Nanobody mutations against a bacterial HMA domain

The surface this nanobody covers is a face of beta strands, an adjoining loop and a helical stretch near the C-terminus of the target, a bacterial HMA domain-containing protein. All structures and outcomes here are computed, not measured: each effect comes from comparing predicted models of the interface.

Target sequence: MTKYTLVVDGMMCGMCESHVNDAVRKAFPVKKVTSSHSRKQTVVVAEEPIDEARLRQVIDATGYTVQSVSCEPYEKKGLFSWGK

Starting nanobody: QVQLVETGGGLVQAGGSLRLSCVASGGTDGTDIMGWFRQAPGKERDFVAGIDPIFEDPYYQDSVKGRFTISRDNAKNTVYLQMNSLKPEDTAVYYCKALVQISLPTPRYENVWGRGTLVTVSS

The two are predicted to dock like this:
């Protein structure tokens, strides 16, 4: 799985978060998408890689601005990965 | 700026039950791994239970399996530990922990700990 972390500017409330989440779900086969206006952040987890440029375009079309995208492998980690 | 606050500790008789709550503030996004550790008098802090919100698989220390249940309410940014069939050996300070992403665009992760809640199980 791949985890995408996006910095998204302009979300102000829970409805903004839902709007972004729904747009991503419509555009891509994602495992999970969550958004937080207080963290200015959208997190997307997908089993197969997503085109980052298209992901930006989909979110920008909602009226909010993607300022950056990072990605990392997302693996099922035993609780040893908690820094113990 | 993430802060964790534990509640629900107290004194209970052996065989009893308690439910611990850990409320996260400061903007967790519901993708952070969260769980519970405990520290008995004179011992090191030890893992109790954890939950990954993506895989939704709870993990338990062997000694608490079948007695303790971890759950999460993402809408309230709260993780619960239901502790049943308590034993005197469960007496400890229970700490909430989160692994929180704190930087962008390159992810960095930080361990965040609560201040703990005391659970005392009397025989």

Numbering runs sequentially along each chain, not by an antibody scheme. Mutations are always in the nanobody, and each variant is compared with its parent, the best design so far.

1. Is Asp32 to Glu in CDR1, with Asp57 to Trp in CDR2, an upgrade? The starting design cannot be placed reliably on the target, so neither old residue has known partners. Prediction: yes, an upgrade. Glu32 forms a salt bridge with target Lys3, and Trp57 lies against target Met1, Tyr74 and Lys76. A complementary charge and a broad ring plausibly anchor the nanobody, though their shares are not separated here. This variant becomes the parent.

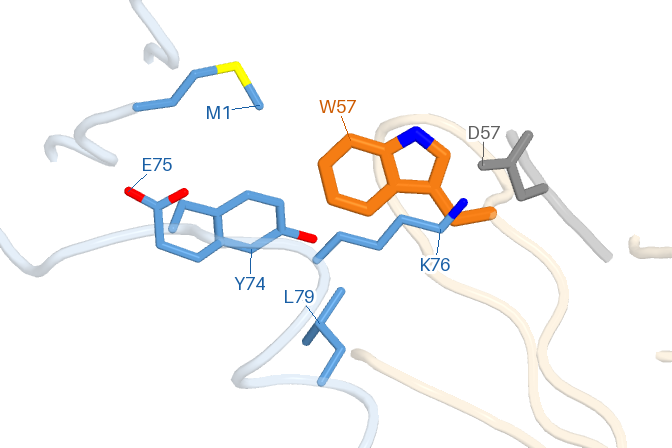
Asp57 to Trp near target Met1, Tyr74 and Lys76, with the old side chain gray, the new one orange and target residues blue. In every panel, a dashed line is a polar contact in that particular model; a bond that most other predictions lack is treated as absent in the text.

2. Assume Tyr59 to Asp in CDR2 and Lys97 to Met in CDR3 are introduced: is binding predicted to drop? Tyr59 rests on target Lys76 and Leu79, and Lys97 on target Trp82; they hydrogen-bond to the backbones of Lys76 and Trp82, respectively. Prediction: yes, it drops. The model no longer settles on a placement. Removing a ring beside leucine, or an amine that bonds to the backbone, could each be responsible.

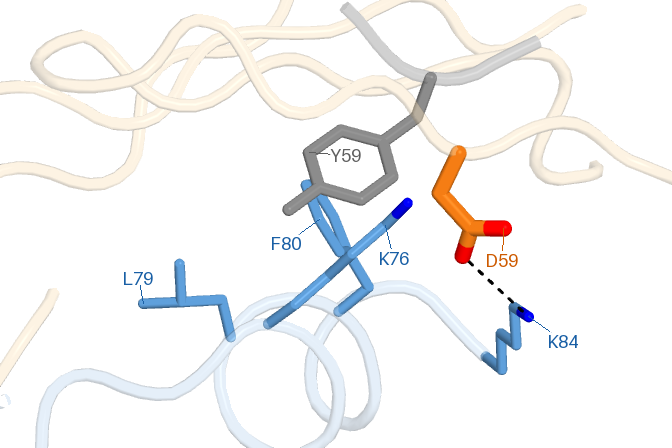
Tyr59 to Asp near target Lys76, Leu79 and Phe80.

3. What binding outcome is expected from Thr31 to Asp, Lys97 to Leu and Gln101 to Ser? Thr31 has no steady partner, Lys97 holds target Trp82, and Gln101 in CDR3 hydrogen-bonds to target Arg39 and Gln41. Prediction: likely much impaired relative to the parent. No dependable pose remains. Leucine cannot make lysine's hydrogen bond and serine lacks glutamine's reach, but no single mutation can be blamed.

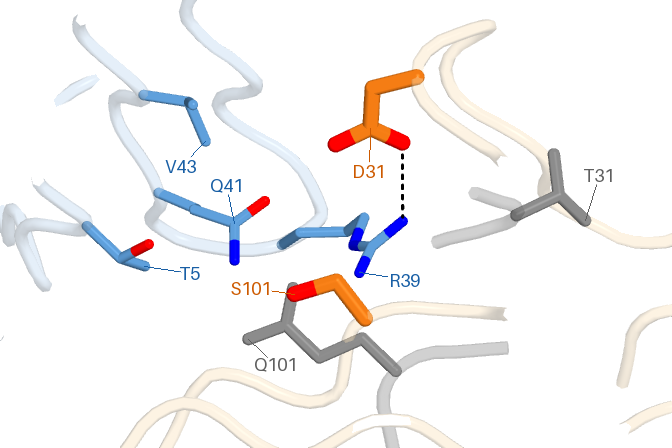
Gln101 to Ser and Thr31 to Asp, with target Thr5, Arg39 and Gln41.

4. Do Tyr59 to Trp, Leu104 to Gly and Thr106 to Gly leave binding intact? Tyr59 sits on target Lys76 and Leu79. In CDR3, Leu104 only grazes target Val7, Arg39, Lys40 and Gln41, while Thr106 has no steady partner. Prediction: yes, and they improve it greatly. Trp59 covers target Leu79, Phe80 and Trp82, and the backbones of Gly104 and Gly106 hydrogen-bond to target Gln41 and Ser70, respectively. Shedding side chains may let CDR3 approach the strands while the larger ring buries hydrophobic surface. All three mutations pass into the new parent.

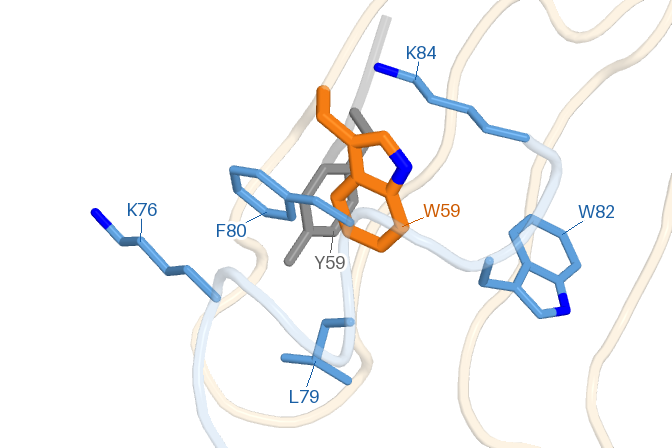
Tyr59 to Trp beside target Leu79, Phe80 and Trp82.

5. Is Ile33 to Arg a help, a hindrance or neither? Ile33, in CDR1, nestles against target Leu79 and Trp82. Prediction: a hindrance. Arg33 keeps only Trp82, and nanobody Asn111 loses its hydrogen bond to that residue. This hydrophobic patch probably suits a compact, uncharged side chain better than a long, charged one.

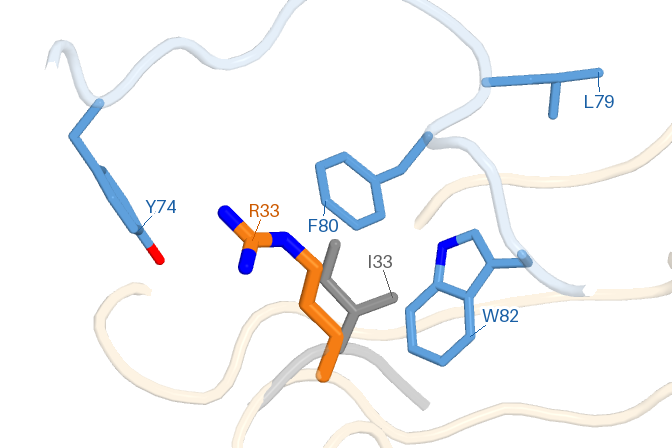
Ile33 to Arg beside target Leu79 and Trp82.

6. Is Ile33 to Arg with Asn111 to Asp an upgrade? Ile33 touches target Leu79 and Trp82, and Asn111 in CDR3 hydrogen-bonds to Trp82. Prediction: no, a downgrade. Arg33 reaches both of isoleucine's partners, but Asp111 merely brushes Trp82, and nanobody Phe47 loses contact with it. Keeping the same neighbors seems insufficient when charges are brought to a nonpolar surface.

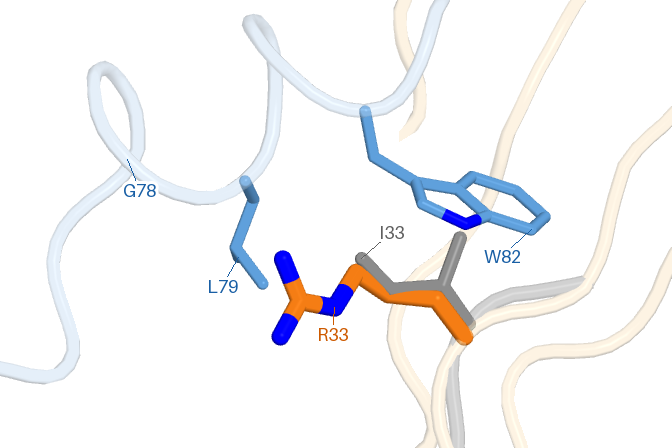
Ile33 to Arg near target Gly78, Leu79 and Trp82.

7. Assume Ile33 to Arg and Gly104 to Pro are introduced: is binding predicted to drop? Ile33 meets target Leu79 and Trp82, and the Gly104 backbone bonds to target Gln41. Prediction: yes, sharply. Arg33 keeps both neighbors, while Pro104 leans on target Val7 and loses the Gln41 bond. Proline is rigid and has no backbone NH, which may explain a larger loss than with Arg33 alone.

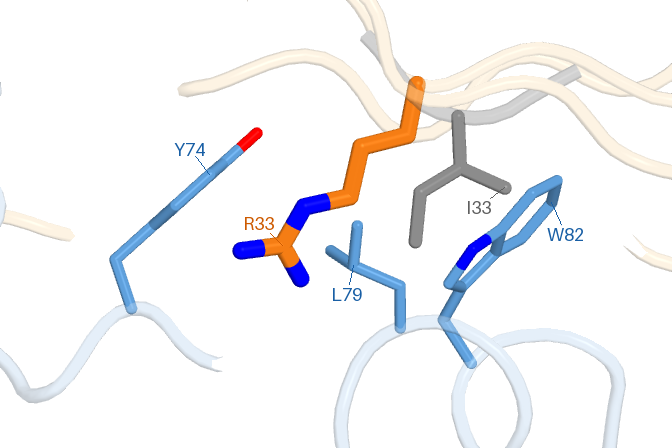
Ile33 to Arg with target Tyr74, Leu79 and Trp82.

8. What binding outcome is expected from Met34 to Gln, Asp52 to Phe and Leu99 to Thr? Met34 skims target Trp82, Leu99 presses against it, and Asp52 in CDR2 hydrogen-bonds to target Tyr74 and touches Leu79. Prediction: likely much impaired. The nanobody has no reliable placement. Two side chains near Trp82 become more polar and a bulky ring replaces a hydrogen-bond partner; any of these could contribute.

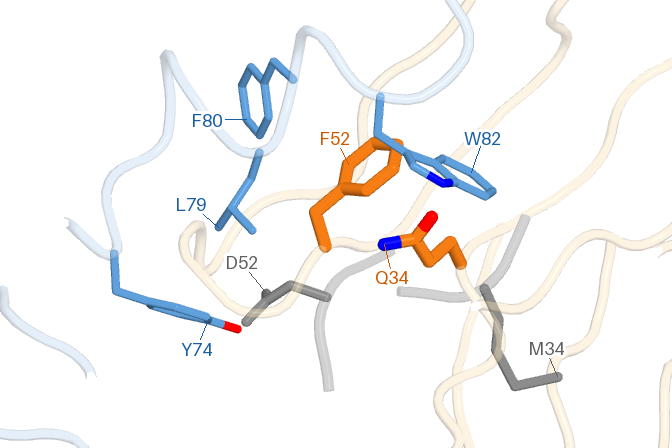
Asp52 to Phe and Met34 to Gln, laid onto the parent's pose, with target Tyr74, Leu79 and Trp82.

9. Does Glu32 to Asp leave binding intact? Glu32 makes a salt bridge with target Lys3. Prediction: yes, essentially untouched. Asp32 makes the same bridge, so charge appears to matter more than length here. This hints that Trp57 supplied the gain in variant 1, although the background differs. The parent keeps Glu32.

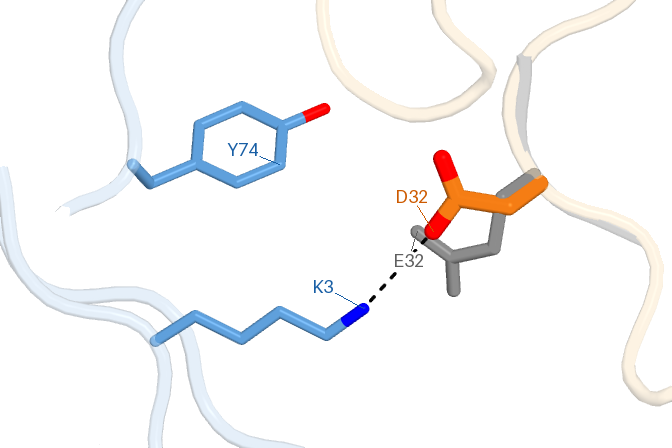
Glu32 to Asp near target Lys3 and Tyr74.

10. Are Ile54 to Val and Gln101 to Tyr a help, a hindrance or neither? Ile54 in CDR2 fits against target Lys32, Val45 and Tyr74, and in this parent Gln101 hydrogen-bonds to target Lys3 and Thr5. Prediction: a major hindrance. The pose becomes uncertain. Valine may underfill its site, or tyrosine may be too bulky for the amide's place.

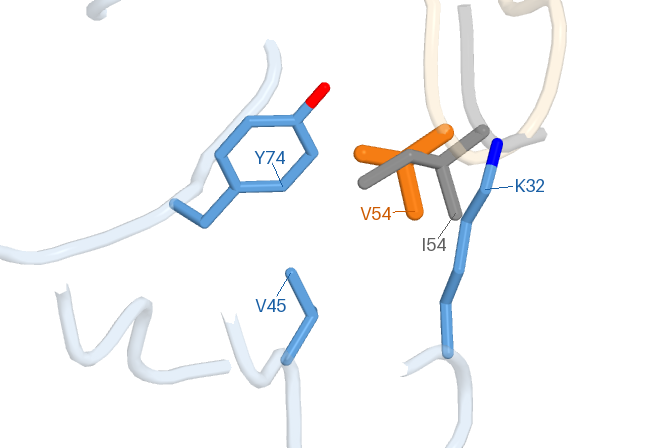
Ile54 to Val beside target Lys32, Val45 and Tyr74.

11. Is Trp59 to Leu an upgrade? Trp59 covers target Leu79, Phe80 and Trp82. Prediction: yes, an upgrade. Leu59 keeps Leu79 and Phe80, while nanobody Asp52 and Trp57 trade contact with target Leu79 for packing against target Tyr74. A smaller hydrophobic side chain may let CDR2 settle more comfortably. This variant becomes the parent.

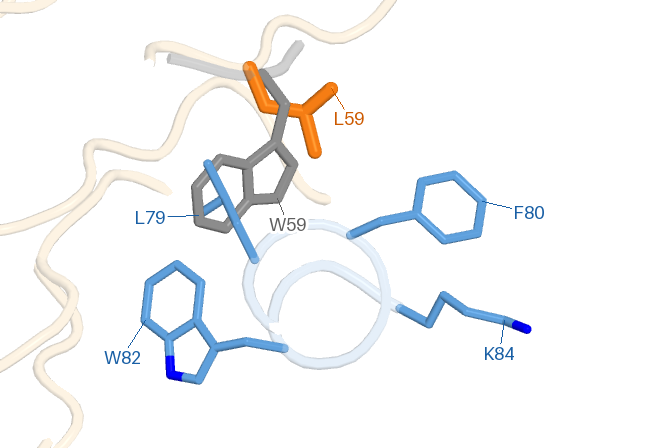
Trp59 to Leu beside target Leu79, Phe80 and Trp82.

12. Assume Ile33 to Arg is introduced into this parent: is binding predicted to drop? Ile33 still lies against target Leu79 and Trp82. Prediction: yes, steeply. As in variant 5, Arg33 keeps only Trp82 and nanobody Asn111 loses its hydrogen bond. The apparent mismatch between charge and hydrophobic patch persists with leucine at position 59.

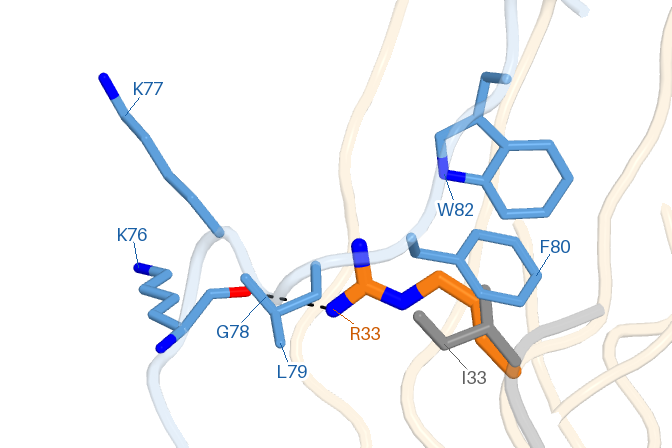
Ile33 to Arg near target Leu79, Phe80 and Trp82.

13. What binding outcome is expected from Ile33 to Arg with Phe55 to Leu? Ile33 touches target Leu79 and Trp82, and Phe55 in CDR2 spans target Met1, Lys31 and Tyr74. Prediction: likely much impaired. Arg33 retains both partners, but Leu55 reaches only Met1. Arg33 alone already causes a large predicted loss, so leucine's share is unclear.

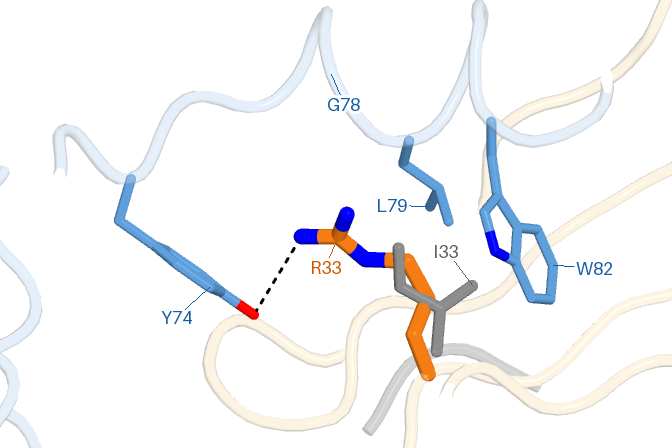
Ile33 to Arg with target Tyr74, Gly78, Leu79 and Trp82.

14. Does Phe55 to Leu alone leave binding intact? The Phe55 ring contacts target Met1, Lys31 and Tyr74. Prediction: no, it impairs binding. Leu55 keeps only Met1. A broad, flat ring probably covers this site better than a branched chain does.

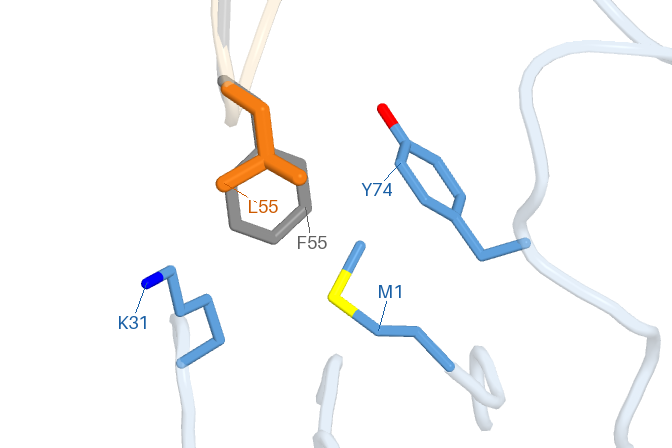
Phe55 to Leu beside target Met1, Lys31 and Tyr74.

15. Are Pro53 to Leu, Phe55 to Leu and Pro105 to Ala a help, a hindrance or neither? Pro53 grazes target Tyr74, Phe55 spans target Met1, Lys31 and Tyr74, and Pro105 grazes target Val7 and Ser68. Prediction: a hindrance. Leu53 brushes target Lys32, Ala105 stays peripheral, and Leu55 reaches all three of the ring's partners. Yet nanobody Trp57, Lys97 and Tyr109 each lose an interaction, and leucine may still fit less snugly than phenylalanine.

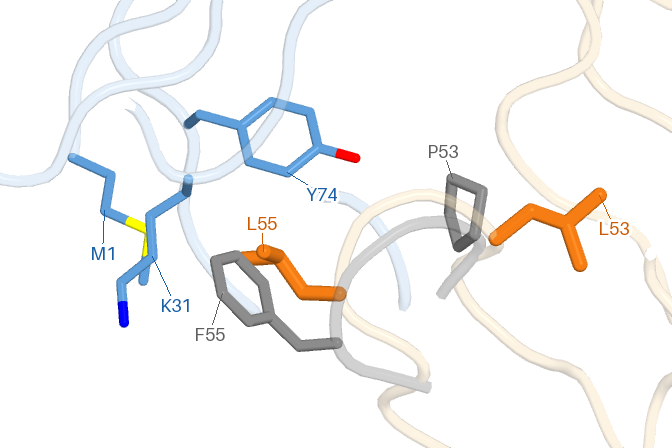
Phe55 to Leu and Pro53 to Leu near target Met1, Lys31 and Tyr74.

16. Is Gly30 to Gln, with Pro58 to Thr and Pro105 to Ala, an upgrade? All three touch the target lightly: Gly30 at Arg39, Pro58 at Leu79, and Pro105 at Val7 and Ser68. Prediction: no, more of a sidegrade. Gln30 rests on target Arg39, while Thr58 and Ala105 remain marginal. Nanobody Asp29 loses hydrogen bonds to target Ser36 and Arg39 but escapes the like charge of target Glu17, so gains and losses may cancel. The parent stays.

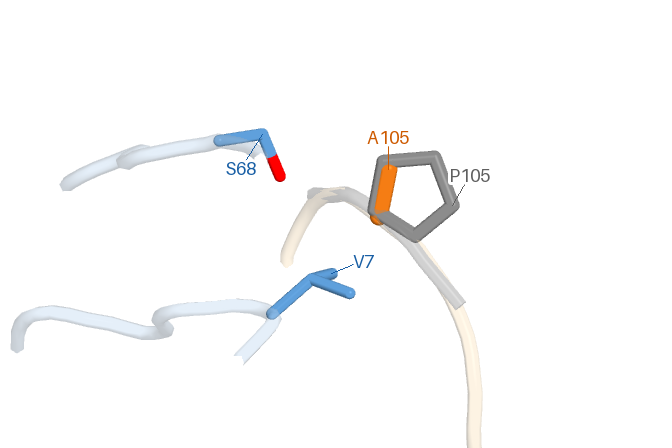
Pro105 to Ala near target Val7 and Ser68.

17. Assume Ile33 to Arg, Gly104 to Pro and Asn111 to Asp are introduced: is binding predicted to drop? Ile33 meets target Leu79 and Trp82, while Gly104 and Asn111 hydrogen-bond to target Gln41 and Trp82, respectively. Prediction: yes, severely. No trustworthy pose emerges, plausibly because the contacts with the helical patch and the strands are disturbed together.

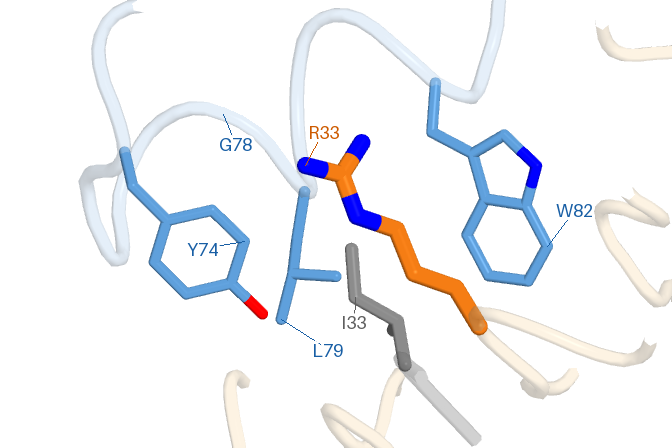
Ile33 to Arg near target Tyr74, Leu79 and Trp82.

18. What binding outcome is expected from Gly30 to Gln alone? Gly30, in CDR1, makes only glancing contact with target Arg39. Prediction: likely impaired. Gln30 settles against Arg39, but nanobody Asp29 again loses its hydrogen bonds to target Ser36 and Arg39. Glycine may permit the loop shape those bonds need. The contacts do not explain why variant 16 escapes this cost.

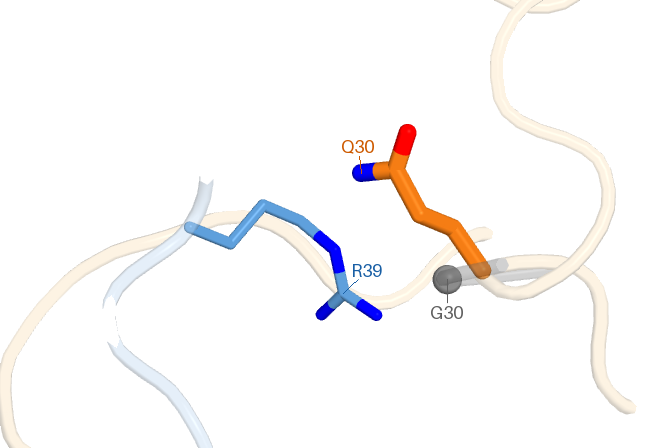
Gly30 to Gln beside target Arg39.

19. Do Asp29 to Ser, Glu32 to Asp and Phe55 to Ile leave binding intact? Asp29 hydrogen-bonds to target Ser36 and Arg39 and forms a salt bridge with the latter, despite nearby target Glu17. Glu32 pairs with target Lys3, and Phe55 spans target Met1, Lys31 and Tyr74. Prediction: no, they impair it badly. Ser29 hardly reaches Arg39, Asp32 has no steady partner, and Ile55 misses Tyr74. Losing salt bridges and ring packing together is a likely cause.

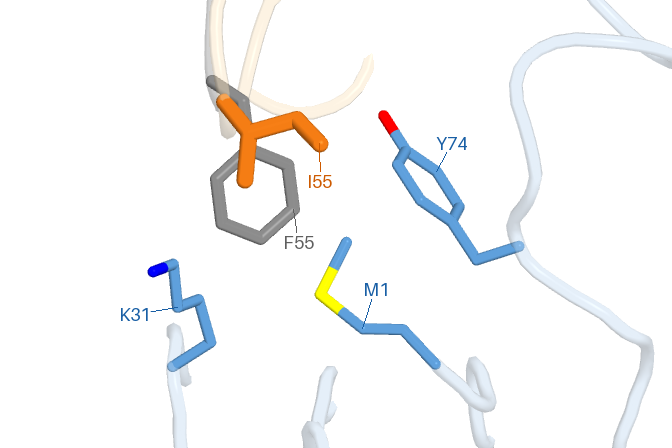
Phe55 to Ile beside target Met1, Lys31 and Tyr74.

The best design overall is variant 11, carrying Asp32 to Glu, Asp57 to Trp, Tyr59 to Leu, Leu104 to Gly and Thr106 to Gly. It is predicted to bind far better than the start, with moderate confidence in the modelled interface.

Final nanobody: QVQLVETGGGLVQAGGSLRLSCVASGGTDGTEIMGWFRQAPGKERDFVAGIDPIFEWPLYQDSVKGRFTISRDNAKNTVYLQMNSLKPEDTAVYYCKALVQISGPGPRYENVWGRGTLVTVSS

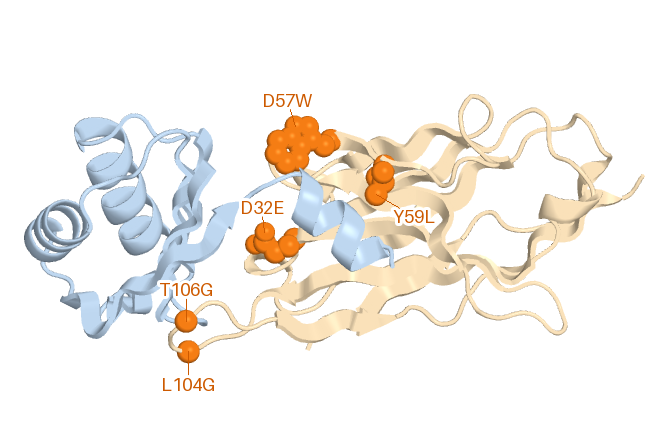
The final complex, with the target pale blue, the nanobody pale orange and side chains that differ from the start as orange spheres.

On the target's helical patch of Leu79, Phe80 and Trp82, the predictions favor hydrophobic partners: nanobody Ile33 and Leu59, with leucine preferred to tryptophan at 59. Framework Phe37 and Phe47 and CDR3 Leu99 also surround target Trp82, and nanobody Lys97 and Asn111 hydrogen-bond to it. Around target Met1 and Tyr74, the favored design offers the rings of Phe55 and Trp57, supported by Ile54 and Asp52.

On the polar side, the predictions favor acids at nanobody positions 29 and 32, facing target Arg39 and Lys3, and Gln101 bonding to target Lys3 and Thr5. Glycines at 104 and 106 appear to suit the strands, though they are introduced only together with Trp59. The clearest things to avoid are arginine at 33 and loss of the ring at 55, followed by glutamine alone at 30. Proline at 104 and replacements of Lys97 or Gln101 also look unfavorable, but are tried only in combination.